User: The target is an acetyltransferase from Alphaproteobacteria, possibly just one domain of it. Where does this 64-residue minibinder sit on it?

Target: MITYRDAIPTDAAGMSRVLQDIITLTGRQRASDEAFCLRSYIENPANVKCTVAVDEAGQVMGFQSLTIAGPDNAYGTPEGWGSIGTHVSPAAHGRGIGRTLFQHTRAAAEGAGVEQIDASIGADNPEGQGYYGAIGFATWREANGRVQKVFRIAK

Starting binder: MTDDEIEALADRIMDRIERDDREYVKEYGDEDPPPGARVHPISPRERAFLRRALLRKLRAARDA

Predicted starting complex, target first:
């Protein structure tokens, strides 16, 4: 049984393990340490929602963050759009976790009045590109080794 | 809490966030940082944005 709930500070270690397991599997390097997770996904004032998927033992199986993009952000996401990140443990693939995480994130985006959600995905990450395409994101920009896809929330 | 107290709290929180960000950037500043890491300090525009977001949350919590 998988439980979906808001992330809390003690989840930062589990989030870090998920990111590190993805790095080990894929070789795609990225920030993954516990302090980064706490700062970026939990303590970030721009957070709208961060949902964790946890198993019966309380182990983090995946998570999805939604923040509001500010000026001078690293990806060139238009200010005021949602900025999404999705991370599912390789051991938990094929269980619909990413799709269920997005149900929670979309609901939070709607409640916060967010009209566009941007996903910035490495050009070397076809699995991520496929995931966002499958849940309704469409490419709006390709630059600097990244593919950016937008989900438009109907008003 | 008064409006002045809310703003003072927000400034203390922003100072902590900015300090932690500077220490994180220093840790990686002379090496190839991991992709996705913040590789520069929070800009004045970013600080102003985050402070406004923080104030909205603090005021909502007070008024709830």
């Amino acid at each position: 049984m998988i439980t979906y709930r808001d992330a809390i500070p003690t989840d930062a270690a589990g989030m870090s393990r998920v990111l590190q397991d993805i790095i080990t599997l894929t070789g795609r390097q990225r920030a993954s340490d516990e302090a980064f997770c706490l700062r970026s996904y939990i303590e970030n004032p721009a957070n709208v929602k961060c949902t964790v998927a946890v198993d019966e033992a309380g182990q983090v199986m995946g998570f999805q963050s939604l923040t509001i993009a500010g000026p001078d952000n690293a990806y060139g996401t238009p200010e005021g759009w949602g900025s999404i990140g999705t991370h599912v443990s390789p051991a938990a693939h094929g269980r619909g976790i990413g799709r269920t995480l997005f149900q929670h994130t979309r609901a939070a985006a709607e409640g916060a009045g967010v009209e566009q959600i941007d996903a910035s995905i490495g050009a070397d990450n076809p699995e991520g590109q496929g995931y966002y395409g499958a849940i309704g994101f469409a490419t709006w920009r390709e630059a600097n080794g990244r593919v950016q896809k937008v989900f438009r929330i109907a008003k | 809490m008064t409006d002045d107290e809310i703003e003072a709290l927000a400034d203390r929180i922003m100072d902590r966030i900015e300090r932690d960000d500077r220490e994180y950037v220093k840790e990686y500043g002379d090496e190839d940082p991991p992709p996705g890491a913040r590789v520069h300090p929070i800009s004045p525009r970013e600080r102003a944005f985050l402070r406004r977001a923080l104030l909205r949350k603090l005021r909502a919590a007070r008024d709830a």

Reply: Mainly against the target's Pro45 loop and its Ile68 to Asp72 stretch, with further contacts from Arg30 to Arg39. All the complexes here are computer models, and every outcome is a prediction drawn from them, not a measurement. Each candidate is built on and compared with the template, meaning the best design so far.

User: Binder Lys57, in the second helix, hydrogen-bonds to the backbone of target Pro45 and Asn47. Is binding lost with Lys57→Arg?

Reply: No, it's predicted to be preserved, and the template stays. Arginine loses the Asn47 bond but keeps the one to Pro45 and rests against that residue, which may compensate.

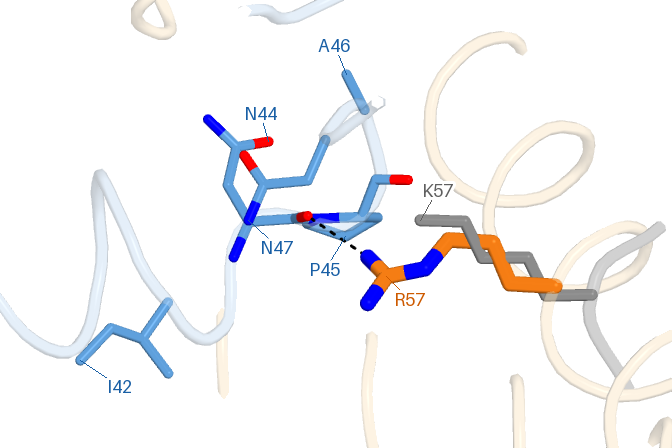
Lys57→Arg, with the old side chain gray, the new one orange, and target residues including Pro45 and Asn47 blue. In every panel, a dashed line is a polar contact in that particular model; a bond that most other predictions lack is treated as absent in the text.

User: In the binder's loop, Pro34 lies against target Arg30 and Ala31, and His40 grazes target Asp72. Tell me what Pro34→Ala with His40→Ser does to affinity.

Reply: Predicted affinity is about unchanged, so neither is kept. Ala34 meets target Tyr75 instead, and Ser40 makes no lasting contact. Neither original side chain seems essential.

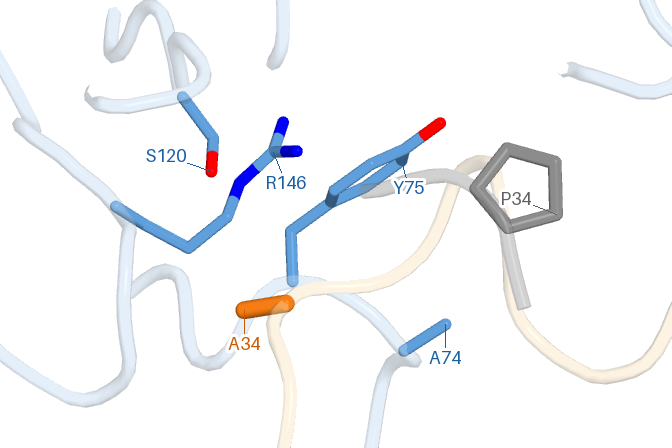
Pro34→Ala near target Ala74 and Tyr75, with the old binder overlaid on the new pose.

User: Binder Leu50, in the second helix, sits against target Pro45. What does Leu50→Arg do to the strength of the complex?

Reply: It weakens the modelled complex. Arginine only brushes Pro45, probably because a flexible, charged side chain covers that nonpolar ring less well than leucine.

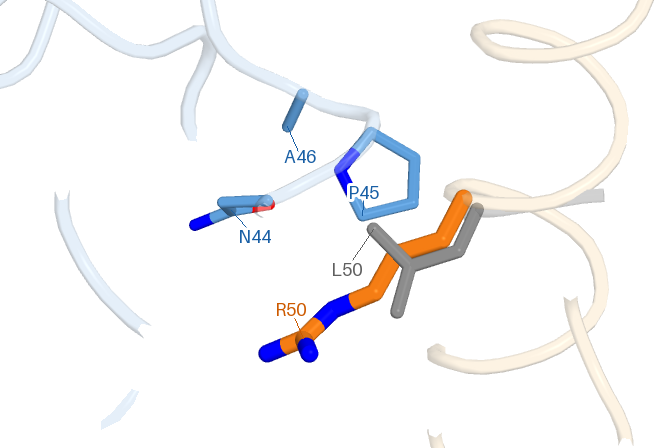
Leu50→Arg beside target Asn44, Pro45 and Ala46.

User: Binder Arg45, early in that helix, leans on target Pro71 and forms a salt bridge with Asp72. Is Arg45→Lys an improvement over the template?

Reply: No, it's predicted to be on par. Lysine keeps the Pro71 contact without the salt bridge, suggesting that the bridge adds little.

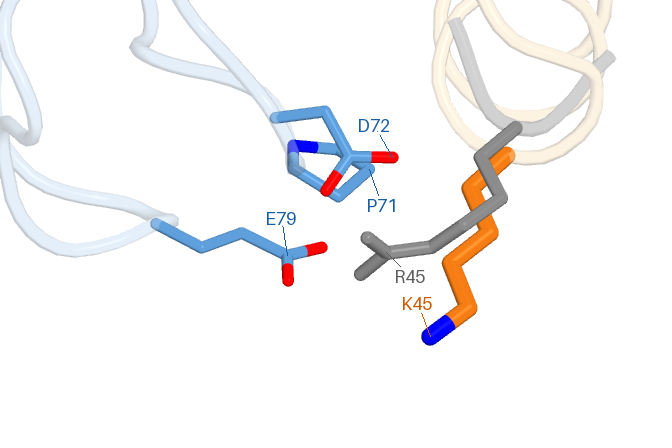
Arg45→Lys near target Pro71, Asp72 and Glu79.

User: Binder loop residue Ser43 hydrogen-bonds to target Asp72, which binder His40 skims. Is binding lost with His40→Leu plus Ser43→Tyr?

Reply: Yes, predicted binding declines. The binder can't be placed reliably, so its new contacts are unknown. Losing serine's hydrogen bond may matter, but either replacement could be responsible.

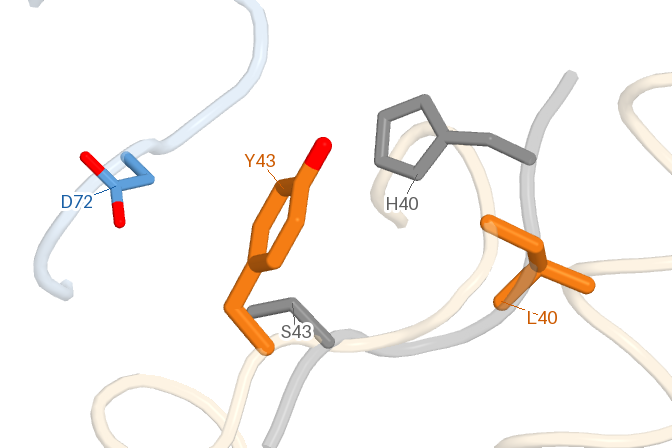
Ser43→Tyr and His40→Leu with target Asp72.

User: Binder Phe49, in the second helix, lies across target Ile68, Ala69, Gly70 and Pro71. Tell me what Phe49→Leu does to affinity.

Reply: It lowers predicted affinity sharply, leaving no dependable pose. Leucine is also hydrophobic, so this stretch may need the broad, flat face of the ring.

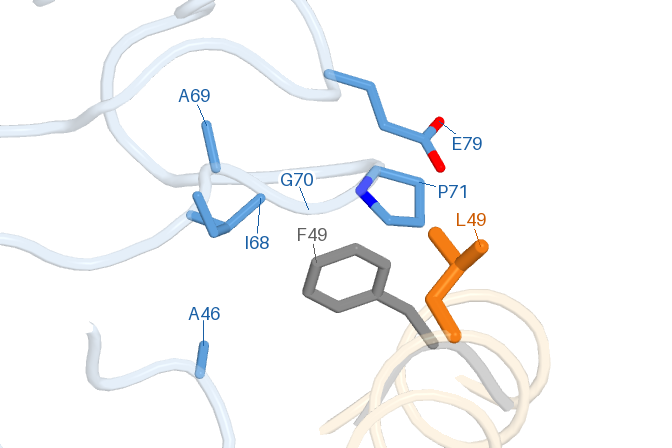
Phe49→Leu overlaid on the earlier pose, beside target Ile68 to Pro71.

User: Binder Arg45 contacts target Pro71 and Asp72, and binder Glu46 also touches Asp72. What does Arg45→Phe with Glu46→Trp do to the strength of the complex?

Reply: It's predicted to weaken it greatly, and no clear binding arrangement emerges. Bulky aromatics may fit poorly around this acidic loop, though their separate effects are unknown.

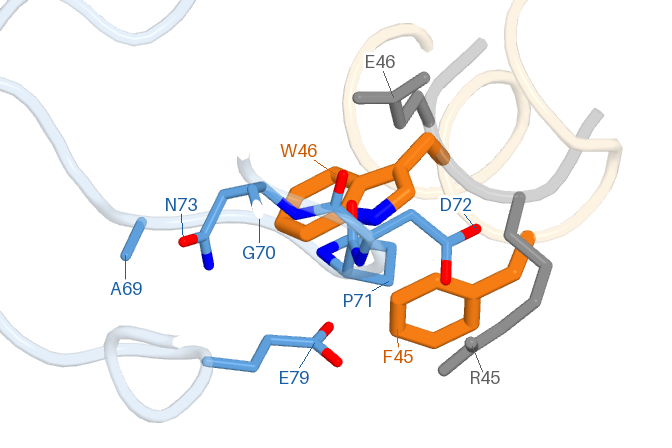
Glu46→Trp and Arg45→Phe overlaid on the earlier pose, near target Pro71 and Asp72.

User: Binder loop residue Glu31 has no stable target contact, while Glu46 touches target Asp72. Is Glu31→Leu with Glu46→Asp an improvement?

Reply: Yes, a predicted improvement, and this candidate becomes the template. Asp46 hydrogen-bonds to the backbone of Asp72, Leu31 still has no regular partner, and binder Tyr24 gains contact with target Phe36. The shorter acid may reach the backbone well enough to offset sitting near a like charge, but neither replacement can be credited alone.

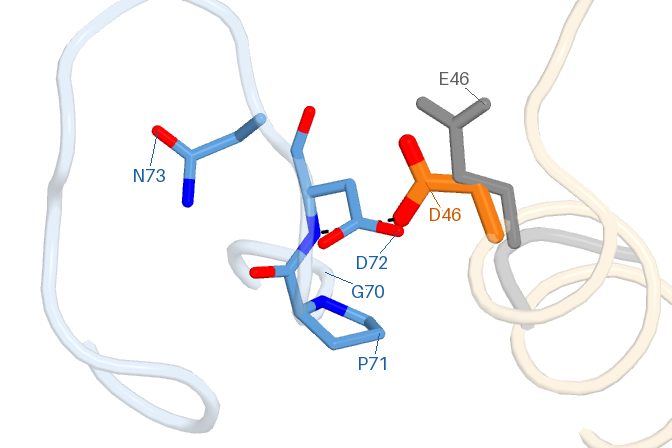
Glu46→Asp beside target Gly70 to Asn73.

User: Binder Tyr28, in the first helix, touches target Ala31 and hydrogen-bonds to Asp33. Binder Lys57 bonds to the target backbone at Pro45 and Asn47. Is binding lost with Tyr28→Phe plus Lys57→His?

Reply: Yes, computed binding declines. Phe28, lacking the hydroxyl, only skims Ala31 and Asp33, while His57 bonds to Pro45 but not Asn47. The lost hydrogen bonding at either position could explain it.

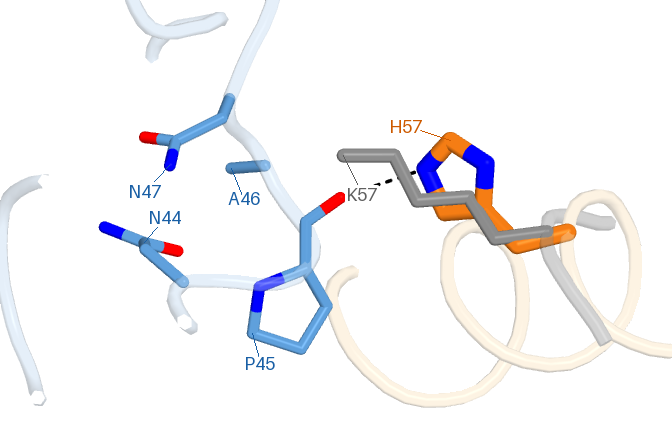
Lys57→His near target Pro45 and Asn47.

User: Binder Ser43 nestles against target Asp72 and hydrogen-bonds to it. Tell me what Ser43→Arg does to affinity.

Reply: It lowers the expected affinity. The binder shifts, and Arg43 only grazes target Arg39, Asp72 and Ala74. Binder Arg45 loses its packing against target Pro71 and Asp72 and approaches the like-charged Arg39. A small side chain's fit apparently matters more here than an opposite charge.

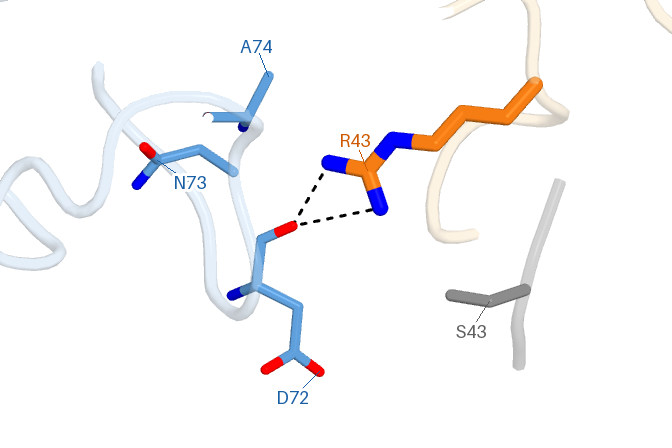
Ser43→Arg near target Asp72 to Ala74, with the old binder overlaid on the new pose.

User: Binder Phe49 covers target Ile68 to Pro71. What does Phe49→Arg do to the strength of the complex?

Reply: It weakens it severely in the prediction, with no trustworthy placement. Arginine has a flat end group, but its charge probably suits this largely nonpolar patch badly.

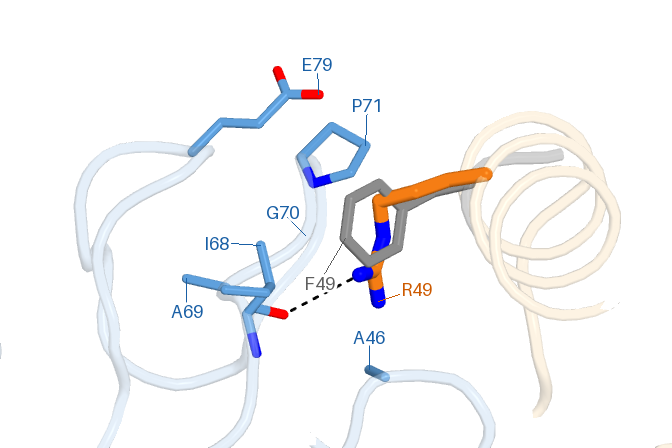
Phe49→Arg with target Ala46 and Ile68 to Pro71.

User: Against that same patch, is Phe49→Gln an improvement over the template?

Reply: No, it's predicted to be a large step backward, and the pose is again uncertain. Glutamine is neutral, so the missing aromatic ring is the likelier common cause.

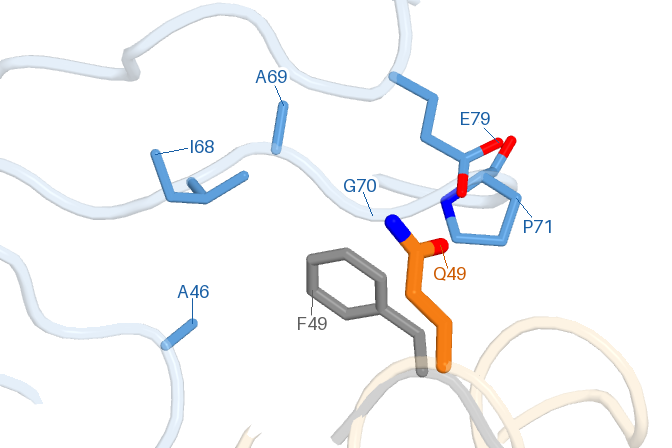
Phe49→Gln overlaid on the earlier pose, beside target Ile68 to Pro71.

User: Binder Leu50 rests on target Pro45. Is binding lost with Leu50→Phe?

Reply: No, modelled binding is preserved, though the template keeps leucine. The binder moves, and Phe50 meets target Ala46, Ile68 and Gly70, apparently trading one nonpolar surface for another.

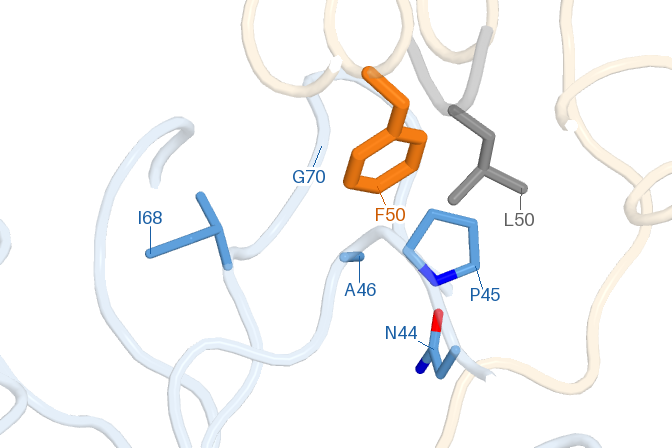
Leu50→Phe among target Pro45, Ala46, Ile68 and Gly70.

User: Starting from that same leucine on target Pro45, tell me what Leu50→Tyr does to affinity.

Reply: It lowers predicted affinity greatly. In a shifted pose, Tyr50 touches target Ala46 and Gly70 and hydrogen-bonds to the Gly70 backbone. Since phenylalanine is tolerated, accommodating the hydroxyl may be costly, but the contacts don't explain so large a drop.

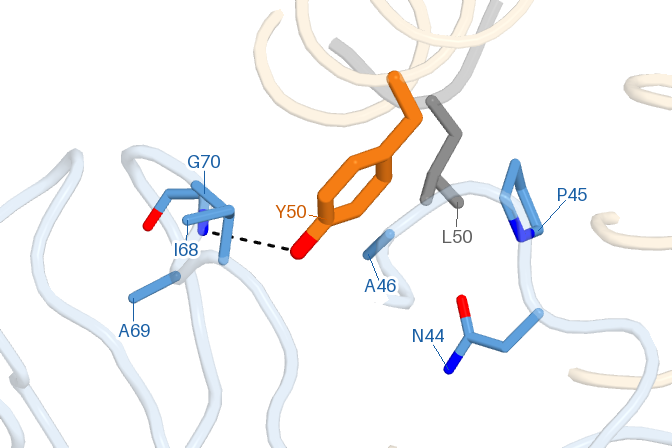
Leu50→Tyr among target Pro45, Ala46 and Gly70.

User: Binder Arg45 lies against target Pro71 and Asp72, forming a salt bridge with the latter. What does Arg45→Ser do to the strength of the complex?

Reply: Nothing notable is predicted, so arginine stays. The pose shifts, and serine retains only Pro71. The bridge again looks dispensable, although new binder loop contacts with target Arg30 and Ala74 may compensate.

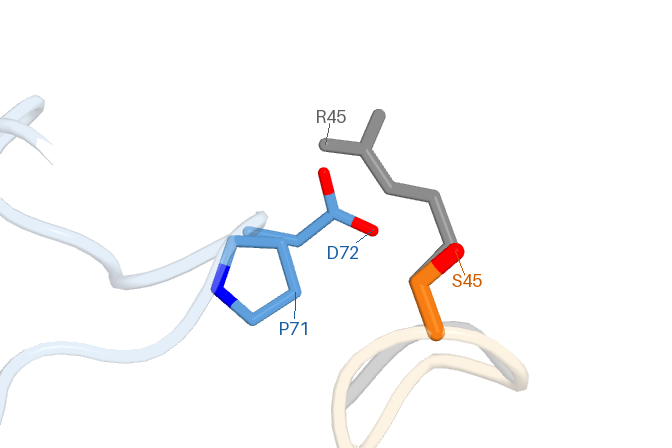
Arg45→Ser beside target Pro71 and Asp72.

User: In this template, binder Pro34 just brushes target Gln29. Is Pro34→Asp an improvement?

Reply: No, it's on par in predicted binding and isn't kept. Asp34 gains a salt bridge with target Arg30 and hydrogen bonds to target Tyr41 and His87. The cost of stripping water from these polar groups may cancel the benefit.

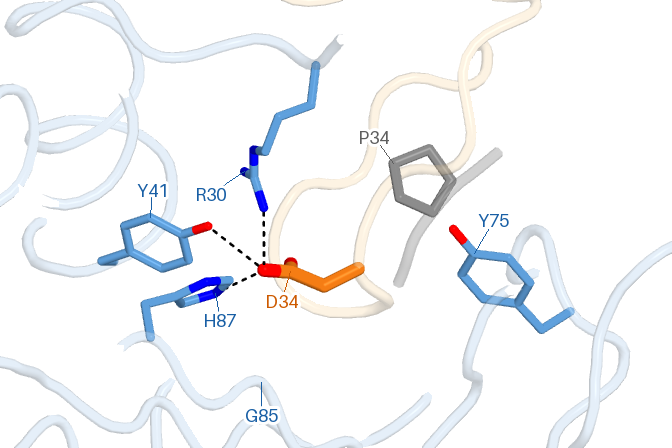
Pro34→Asp near target Arg30, Tyr41 and His87, with the old binder overlaid on the new pose.

User: Binder loop residue Arg38 has no persistent contact with the target. Is binding lost with Arg38→Tyr?

Reply: No, predicted binding improves, and this becomes the template. Tyr38 only grazes target Asn44, but the binder resettles: its Asp32 forms a salt bridge with target Arg146, its Leu31 meets target Arg30, and its Pro33 meets target Ala74. The benefit may be indirect, through how the loop sits.

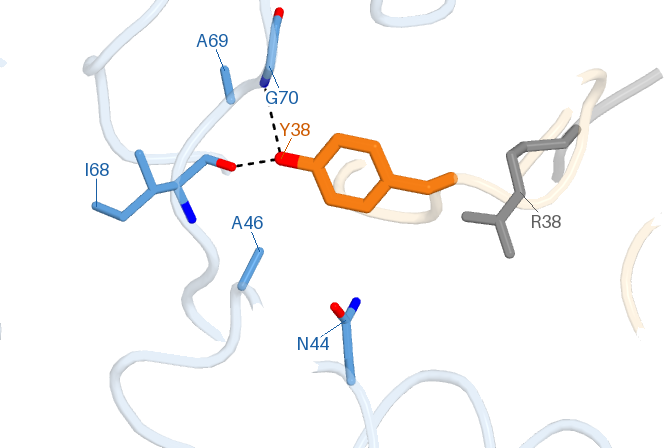
Arg38→Tyr near target Asn44 and Ala46, with the old binder overlaid on the new pose.

User: Binder Arg45 and Asp46 hydrogen-bond to the backbone of target Pro71 and Asp72 respectively, and Arg45 retains its packing and salt bridge. Tell me what Arg45→Phe with Asp46→Met does to affinity.

Reply: It lowers computed affinity. Phe45 touches target Pro71, and Met46 touches target Gly70 and Asn73, but those polar bonds vanish and binder Leu50 leaves target Pro45. Since position 45 tolerates lysine and serine, losing Asp46 may matter more, though phenylalanine is never tried there alone.

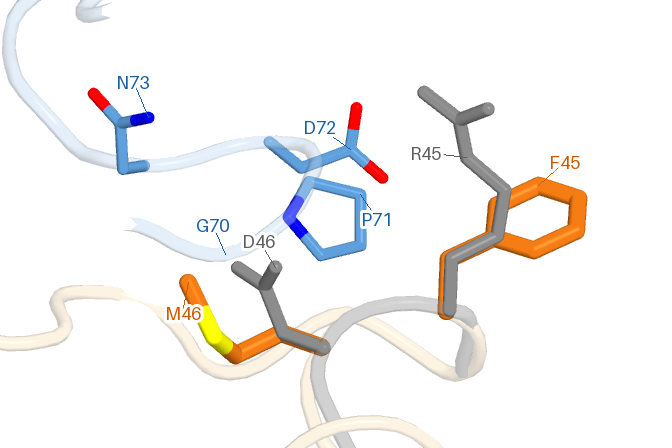
Asp46→Met and Arg45→Phe beside target Gly70 to Asn73.

User: Which design comes out best overall?

Reply: The one carrying Glu31→Leu, Arg38→Tyr and Glu46→Asp. It is predicted to bind far better than the start, with a confidently modelled interface.

Final binder: MTDDEIEALADRIMDRIERDDREYVKEYGDLDPPPGAYVHPISPRDRAFLRRALLRKLRAARDA

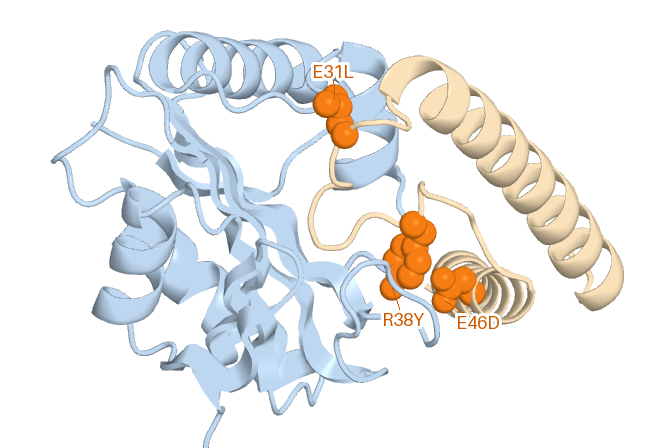
The final complex, with the target pale blue, the binder pale orange, and side chains that differ from the start as orange spheres.

User: What does this target want from a binder?

Reply: Above all, the predictions favor phenylalanine at binder position 49, spread over target Ile68 to Pro71. Position 50 suits a nonpolar side chain, either leucine or phenylalanine. In the final model, binder Ile17, Leu50, Ala53 and Leu54 surround target Pro45.

At target Asp72, they favor small hydrogen-bonding partners: binder Ser43 and Asp46, the latter introduced together with Leu31. Tyrosine is preferred to arginine at binder position 38, perhaps for loop placement. Binder Tyr28 and a long hydrogen-bond donor at 57 look worth keeping, though the evidence comes from changing both together. Positions 34 and 45 are more forgiving, and a salt bridge at either brings no clear predicted gain.

The predictions disfavor leucine, arginine or glutamine at 49, arginine or tyrosine at 50, arginine at 43, and large hydrophobic side chains at 45 and 46 together.